Mutating a minibinder against ribonuclease HII

The target was ribonuclease HII from Alicyclobacillus.

Target sequence: MREGKVDASLALCSRNRFDRAMAGASLYAGVDEVGRGCLAGPVVAAAVIPPTDVHRWELVDDSKRLTERKREELAKLIRETAIAVGIGVAEVGEIDQLNILRATQLAMGRAVSNLAHHVEILLVDGIYGANSPVPSLPVVRGDHRSLAIGAASIVAKVFRDTYMKQLDAVYPQYGFAANVGYGTKQHRAALEAYGPTEHHRMSFAPVREAQTMQMRLVLHG

Starting binder sequence: DIFKDLSDDDIEQMLSSARYMIKNSDSKKLRSIAISTLQKLLKSGGDMTEKNRKEAEKLLKKIQ

Modelled complex:
Amino acid sequence: MREGKVDASLALCSRNRFDRAMAGASLYAGVDEVGRGCLAGPVVAAAVIPPTDVHRWELVDDSKRLTERKREELAKLIRETAIAVGIGVAEVGEIDQLNILRATQLAMGRAVSNLAHHVEILLVDGIYGANSPVPSLPVVRGDHRSLAIGAASIVAKVFRDTYMKQLDAVYPQYGFAANVGYGTKQHRAALEAYGPTEHHRMSFAPVREAQTMQMRLVLHG
Amino acid sequence: DIFKDLSDDDIEQMLSSARYMIKNSDSKKLRSIAISTLQKLLKSGGDMTEKNRKEAEKLLKKIQ
Repeated sequence: MREGKVDASLALCSRNRFDRAMAGASLYAGVDEVGRGCLAGPVVAAAVIPPTDVHRWELVDDSKRLTERKREELAKLIRETAIAVGIGVAEVGEIDQLNILRATQLAMGRAVSNLAHHVEILLVDGIYGANSPVPSLPVVRGDHRSLAIGAASIVAKVFRDTYMKQLDAVYPQYGFAANVGYGTKQHRAALEAYGPTEHHRMSFAPVREAQTMQMRLVLHG
Repeated sequence: DIFKDLSDDDIEQMLSSARYMIKNSDSKKLRSIAISTLQKLLKSGGDMTEKNRKEAEKLLKKIQ
């Protein structure tokens, strides 16, 4: 187990240093998405403009080891202390109409637009930019290098996880509260048994295969 | 000087971002950031590997 506060402070300083080196004097936001690989539900992106003083953000580095409740608390703290936070969503229909890459870029652009705050440059997780008039700097593994991208990752994840829990209440057969739309064994089994819902990404092969199997069962008994 | 404390891995990412900015240099903002970043790396990057230093010099010459 890490010695929490000392290690977190060093990581915070390192990640904040990275952001400032990348952005220079420009006002910047970190951008990340979640849900790109899921069989169901939207892609969600967040954009976060960090505050001048980031001392309360030390747990961003350790977010994946936090309990769900603690991660929700951290997301709330980020929203309360950031200069601005924007969330953008690309729905299942948009994912199917465009493709997952373009839908992800659309969600990111919406997140930036929803900042409702001046920003000069975006630090964007991955190898592509956001679909936004604000210039993008892609950062490979940005959620591990950048404080602002890490904060955006947490906000996006908590928002999307909440969304998928609400879907679970409507469609309890698919395990969305636990799998959050990813293609776990349980989720795939439910797809075979019940077929896809309107929230499943029909453009994704496992979803199409499940629909084909359901049609074969109906037609042949 | 925050540039002197960057890891080799961070410097490689910054060079990758600079290459991206040069390829997509329609933005004066990105071009300015790329130039400033490369100049600061070359000035402050005493710990920078020779490979990374040569890449930074090449990129700076290409964008200017």

Every structure and binding outcome here was computed rather than measured.

Trial 1. Q13R replaced a glutamine in the binder's first helix that lay against target Phe18, Val139 and Arg145 and hydrogen-bonded to the Val140 backbone. For predicted binding, the mutation was harmful, and the starting design remained the current lead. The variant could not be placed reliably, but a longer, positive side chain may have been unwelcome beside target Arg145.

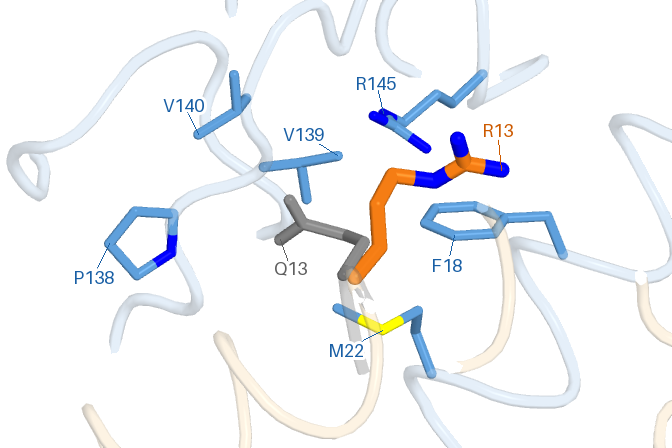
Q13R laid onto the earlier pose, with the old side chain gray, the new one orange, and target residues including Phe18, Val140 and Arg145 blue. Dashes in these pictures mark polar contacts in a single prediction; the text counts only contacts that most of the models share.

Trial 2. K29R changed a lysine in the binder's second helix that formed a salt bridge with target Glu120. In the modelled complex, the variant bound more favorably and became the current lead. Arginine kept the bridge and added a hydrogen bond to target Ser26. Its broad, flat end probably offered more ways to engage this surface.

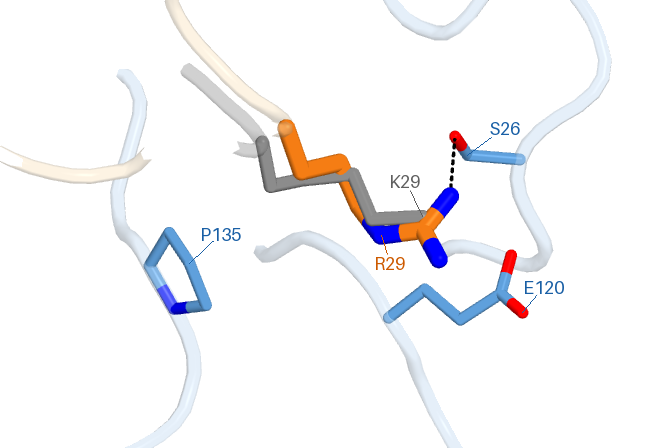
K29R beside target Ser26, Glu120 and Pro135.

Trial 3. L30T altered a second-helix leucine nestled against target Ile121, Pro135 and Leu137. When the binder carried it, predicted affinity fell sharply, and the mutation was dropped. No dependable pose emerged. Threonine, shorter and more polar, probably could not cover this hydrophobic patch.

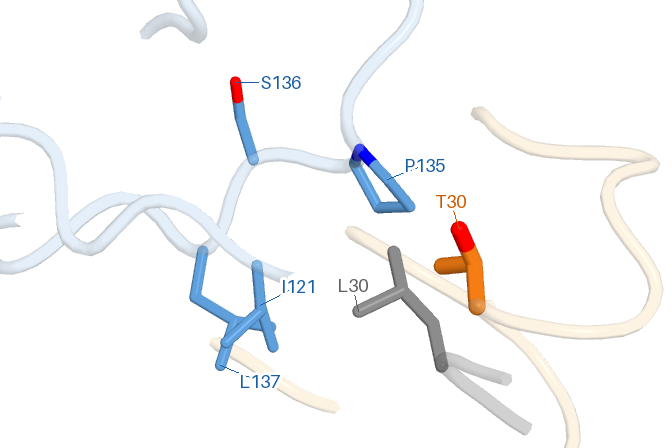
L30T with target Ile121, Pro135 and Leu137.

Trial 4. D10E lengthened a first-helix aspartate that touched target Phe18 and formed a salt bridge with Arg145. With it, the binder was predicted to hold the target less firmly, so aspartate stayed. The new contacts were uncertain, but since the charge was unchanged, the acid's exact reach seemed to matter.

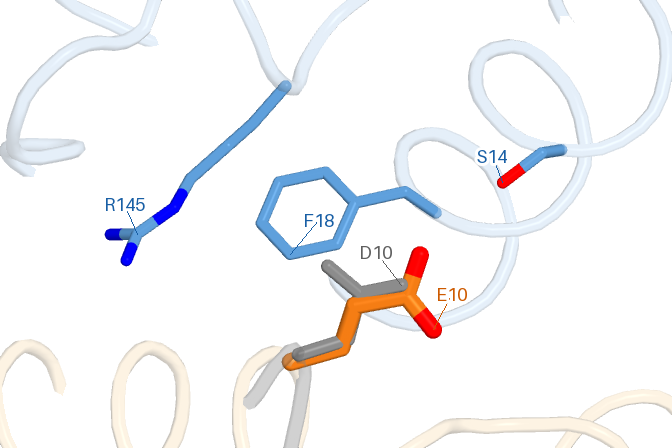
D10E near target Ser14, Phe18 and Arg145.

Trial 5. Q13A shortened the glutamine that, in the current lead, touched target Phe18, Val139 and Arg145 and hydrogen-bonded to the backbones of Pro138 and Val140. The mutation strongly favored predicted binding and was carried forward alongside K29R. Alanine touched only target Arg145, while binder Met14 gained contact with target Phe18. A small, helix-favoring residue may have let the helix settle better, outweighing the lost hydrogen bonds.

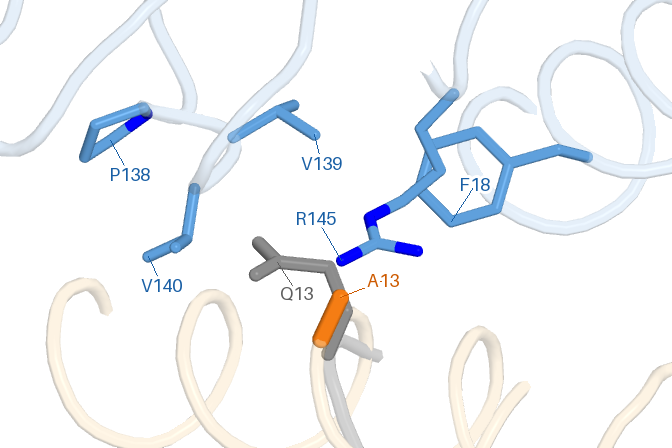
Q13A among target Phe18, Pro138, Val139, Val140 and Arg145.

Trial 6. S16P replaced a first-helix serine that only grazed target Val140. For computed binding, it was very harmful and was discarded. Proline made no lasting target contact, and farther away, binder Ser27 lost target Pro135 and binder Arg29 lost target Ile121. Proline lacks the backbone hydrogen-bond donor that a helix relies on, so it probably distorted the binder.

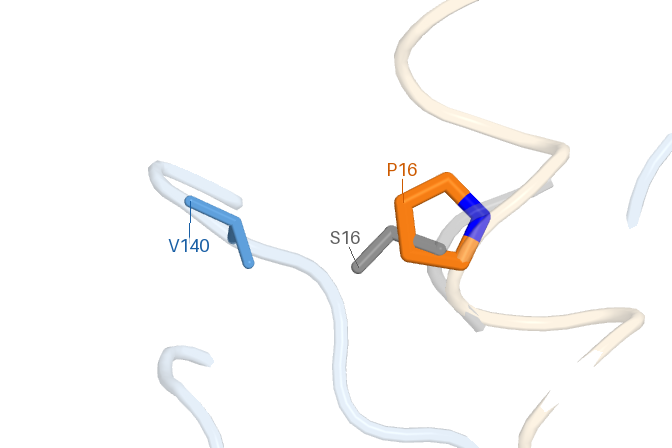
S16P next to target Val140.

Trial 7. S17Y exchanged a first-helix serine that hydrogen-bonded to the backbone of target Pro138. The modelled variant bound far less favorably than the current lead and was set aside. Its position on the target was unresolved. The ring was probably too large for a site so close to the target's main chain.

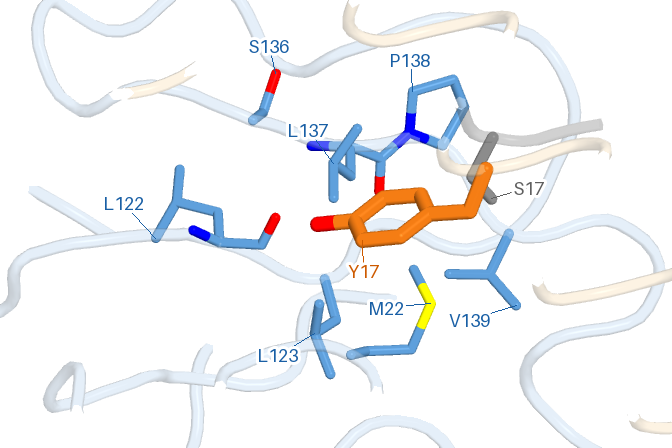
S17Y laid onto the earlier pose, with target residues including Met22, Leu137 and Pro138.

Trial 8. I33R replaced a second-helix isoleucine resting on target Ile121. Once the binder carried it, predicted affinity rose, and this variant became the current lead. Arginine still touched target Ile121, reached Ala23, and hydrogen-bonded to the backbones of Ala21, Met22 and Ala23. These residues end a target helix, where exposed carbonyl oxygens likely suited a positive group with several hydrogen-bond donors.

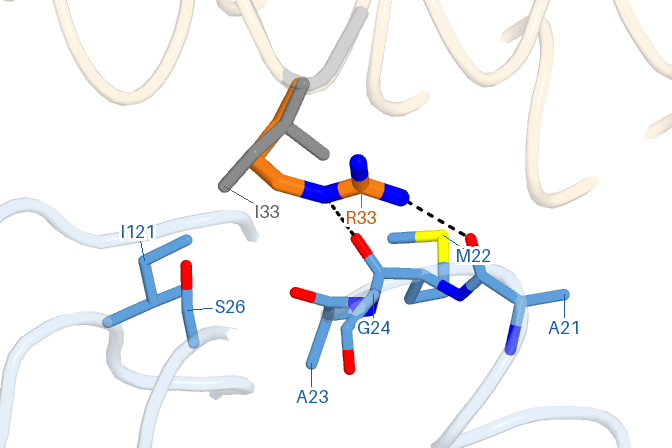
I33R with target Ala21, Met22, Ala23 and Ile121.

Trial 9. R29Y changed the arginine that now lay against target Glu120 and Ile121 and formed a salt bridge with the former. With tyrosine, the binder was expected to hold the target about as firmly, and the current lead kept arginine. Tyrosine touched both residues and hydrogen-bonded to target Ser26, but the bridge disappeared, as did the contact of binder Ser27 with target Pro135. A broad polar side chain apparently sufficed without a charge.

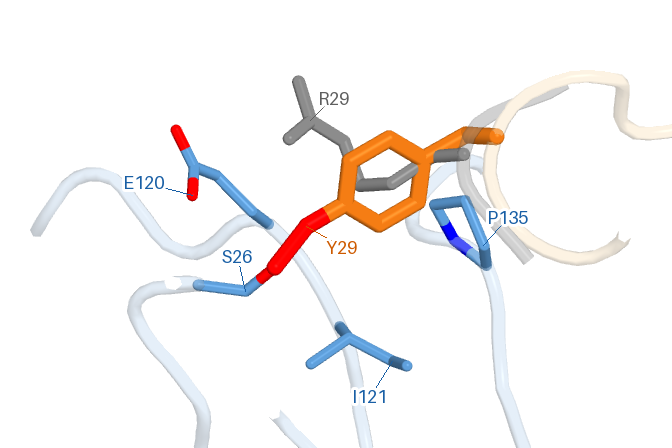
R29Y beside target Ser26, Glu120, Ile121 and Pro135.

Trial 10. D9A altered a first-helix aspartate that engaged target Arg145 through a salt bridge and a backbone hydrogen bond. Applied to the current lead, it disfavored predicted binding and was not kept. The backbone bond survived and binder Ala13 gained contact with target Phe18, but this seemingly did not make up for the lost charge pair.

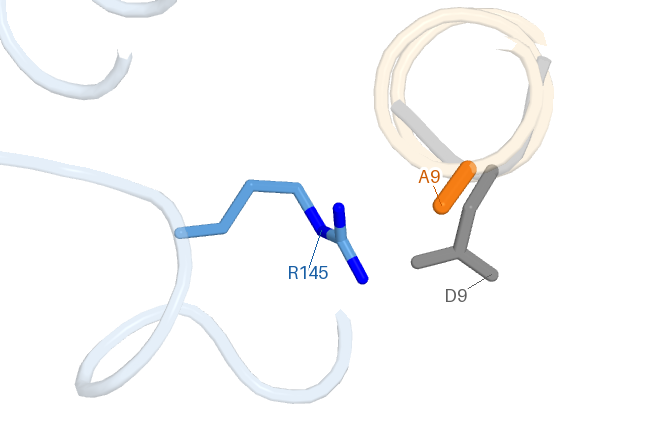
D9A next to target Arg145.

Trial 11. D10T replaced the neighboring aspartate, which touched target Phe18 and also paired with Arg145. For modelled binding, it was severely harmful and was rejected. Threonine kept the Phe18 contact but lost the salt bridge. Binder Ile2 and Asp5 also lost target Arg17, and binder Phe3 lost target Ala21, although binder Lys4, Ala13 and Arg33 gained contacts with target Arg17, Phe18 and Ser26, respectively. Together with D10E, this suggested that both the charge and the length of aspartate helped seat the binder.

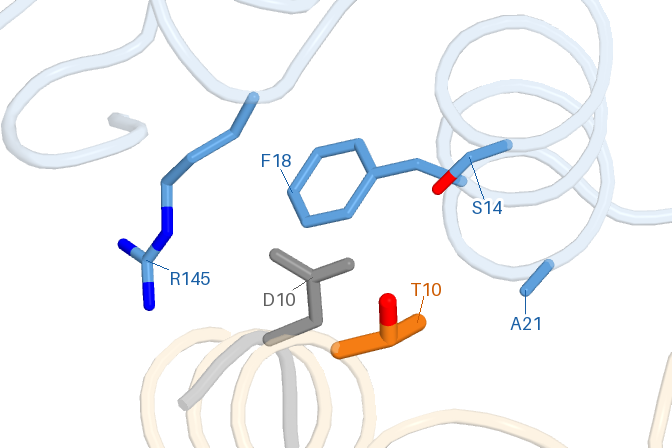
D10T near target Ser14, Phe18, Ala21 and Arg145.

Trial 12. S17E put glutamate in place of the serine bonded to the backbone of target Pro138. In the computed complex, the variant bound much less favorably, so serine stayed. No trustworthy arrangement was found. As with tyrosine, crowding was a plausible cause, perhaps compounded here by burying a charge near hydrophobic residues.

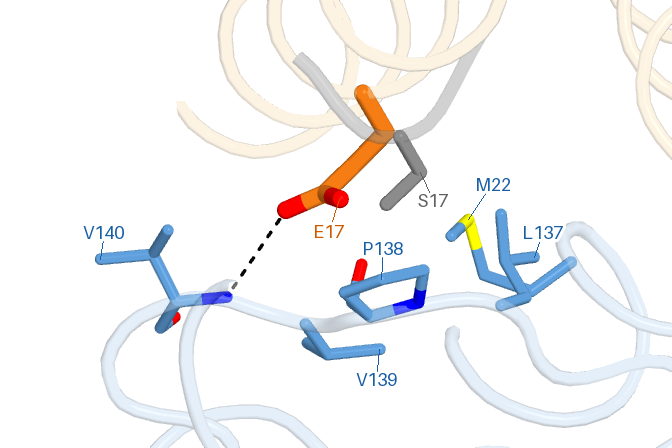
S17E among target Met22, Leu137, Pro138 and Val139.

Trial 13. D5E lengthened an aspartate in the binder's N-terminal loop that leaned on target Arg17. Predicted affinity held roughly steady, and the current lead was unchanged. Glutamate made the same contact, perhaps because a loop could accommodate extra length more readily than the helix at position 10.

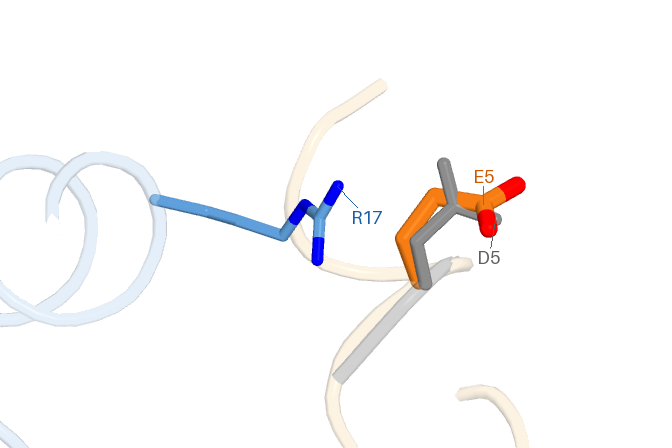
D5E beside target Arg17.

Trial 14. I2Y changed an isoleucine in the same loop that lay across target Arg17, Arg20 and Ala21. With it, the binder was predicted to grip the target less firmly, so isoleucine stayed. Tyrosine kept those partners, but binder Leu6 lost target Arg17, binder Leu30 lost target Leu137, and binder Thr37 lost its hydrogen bond to the target Ala21 backbone. Fitting the ring may have shifted the binder.

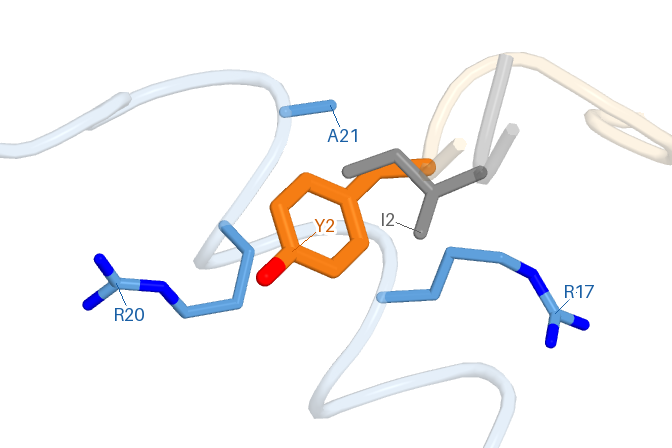
I2Y with target Arg17, Arg20 and Ala21.

Trial 15. I2P substituted proline for that same isoleucine on target Arg17, Arg20 and Ala21. Applied to the current lead, it disfavored computed binding and was dropped. Proline touched the same residues, and binder Asp9 gained a salt bridge with target Arg141, but binder Asp5 and Leu6 both lost target Arg17. Proline's constrained backbone may have redirected the loop.

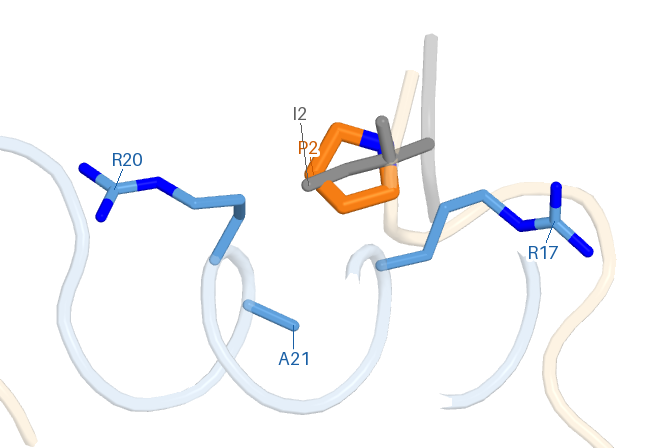
I2P with target Arg17, Arg20 and Ala21.

The best design overall carried Q13A, K29R and I33R. Its interface was modelled with confidence, and it was predicted to bind far better than the starting design.

Final binder sequence: DIFKDLSDDDIEAMLSSARYMIKNSDSKRLRSRAISTLQKLLKSGGDMTEKNRKEAEKLLKKIQ

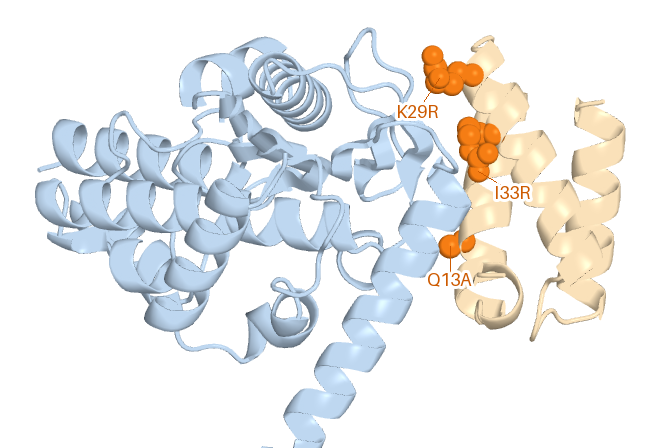
The whole final complex, with the target pale blue, the binder pale orange, and side chains that differ from the start as orange spheres.

On the binder's first helix, the predictions favored aspartates at 9 and 10 to pair with target Arg145, a small alanine at 13, and serine at 17 to meet the target Pro138 backbone. Binder Met14, Tyr20 and Met21 added hydrophobic contacts but were never varied. On the second helix, they favored leucine at 30 over target Ile121, Pro135 and Leu137, arginine at 33 for the target backbone from Ala21 to Ala23, and arginine or tyrosine at 29 beside target Glu120. In the N-terminal loop, isoleucine was preferred at 2, while either acid served at 5.

The predictions argued most strongly against large side chains at binder position 17, proline at 16, and threonine at 10 or 30. They also disfavored arginine at 13, removing the charge at 9, lengthening the acid at 10, and tyrosine or proline at 2.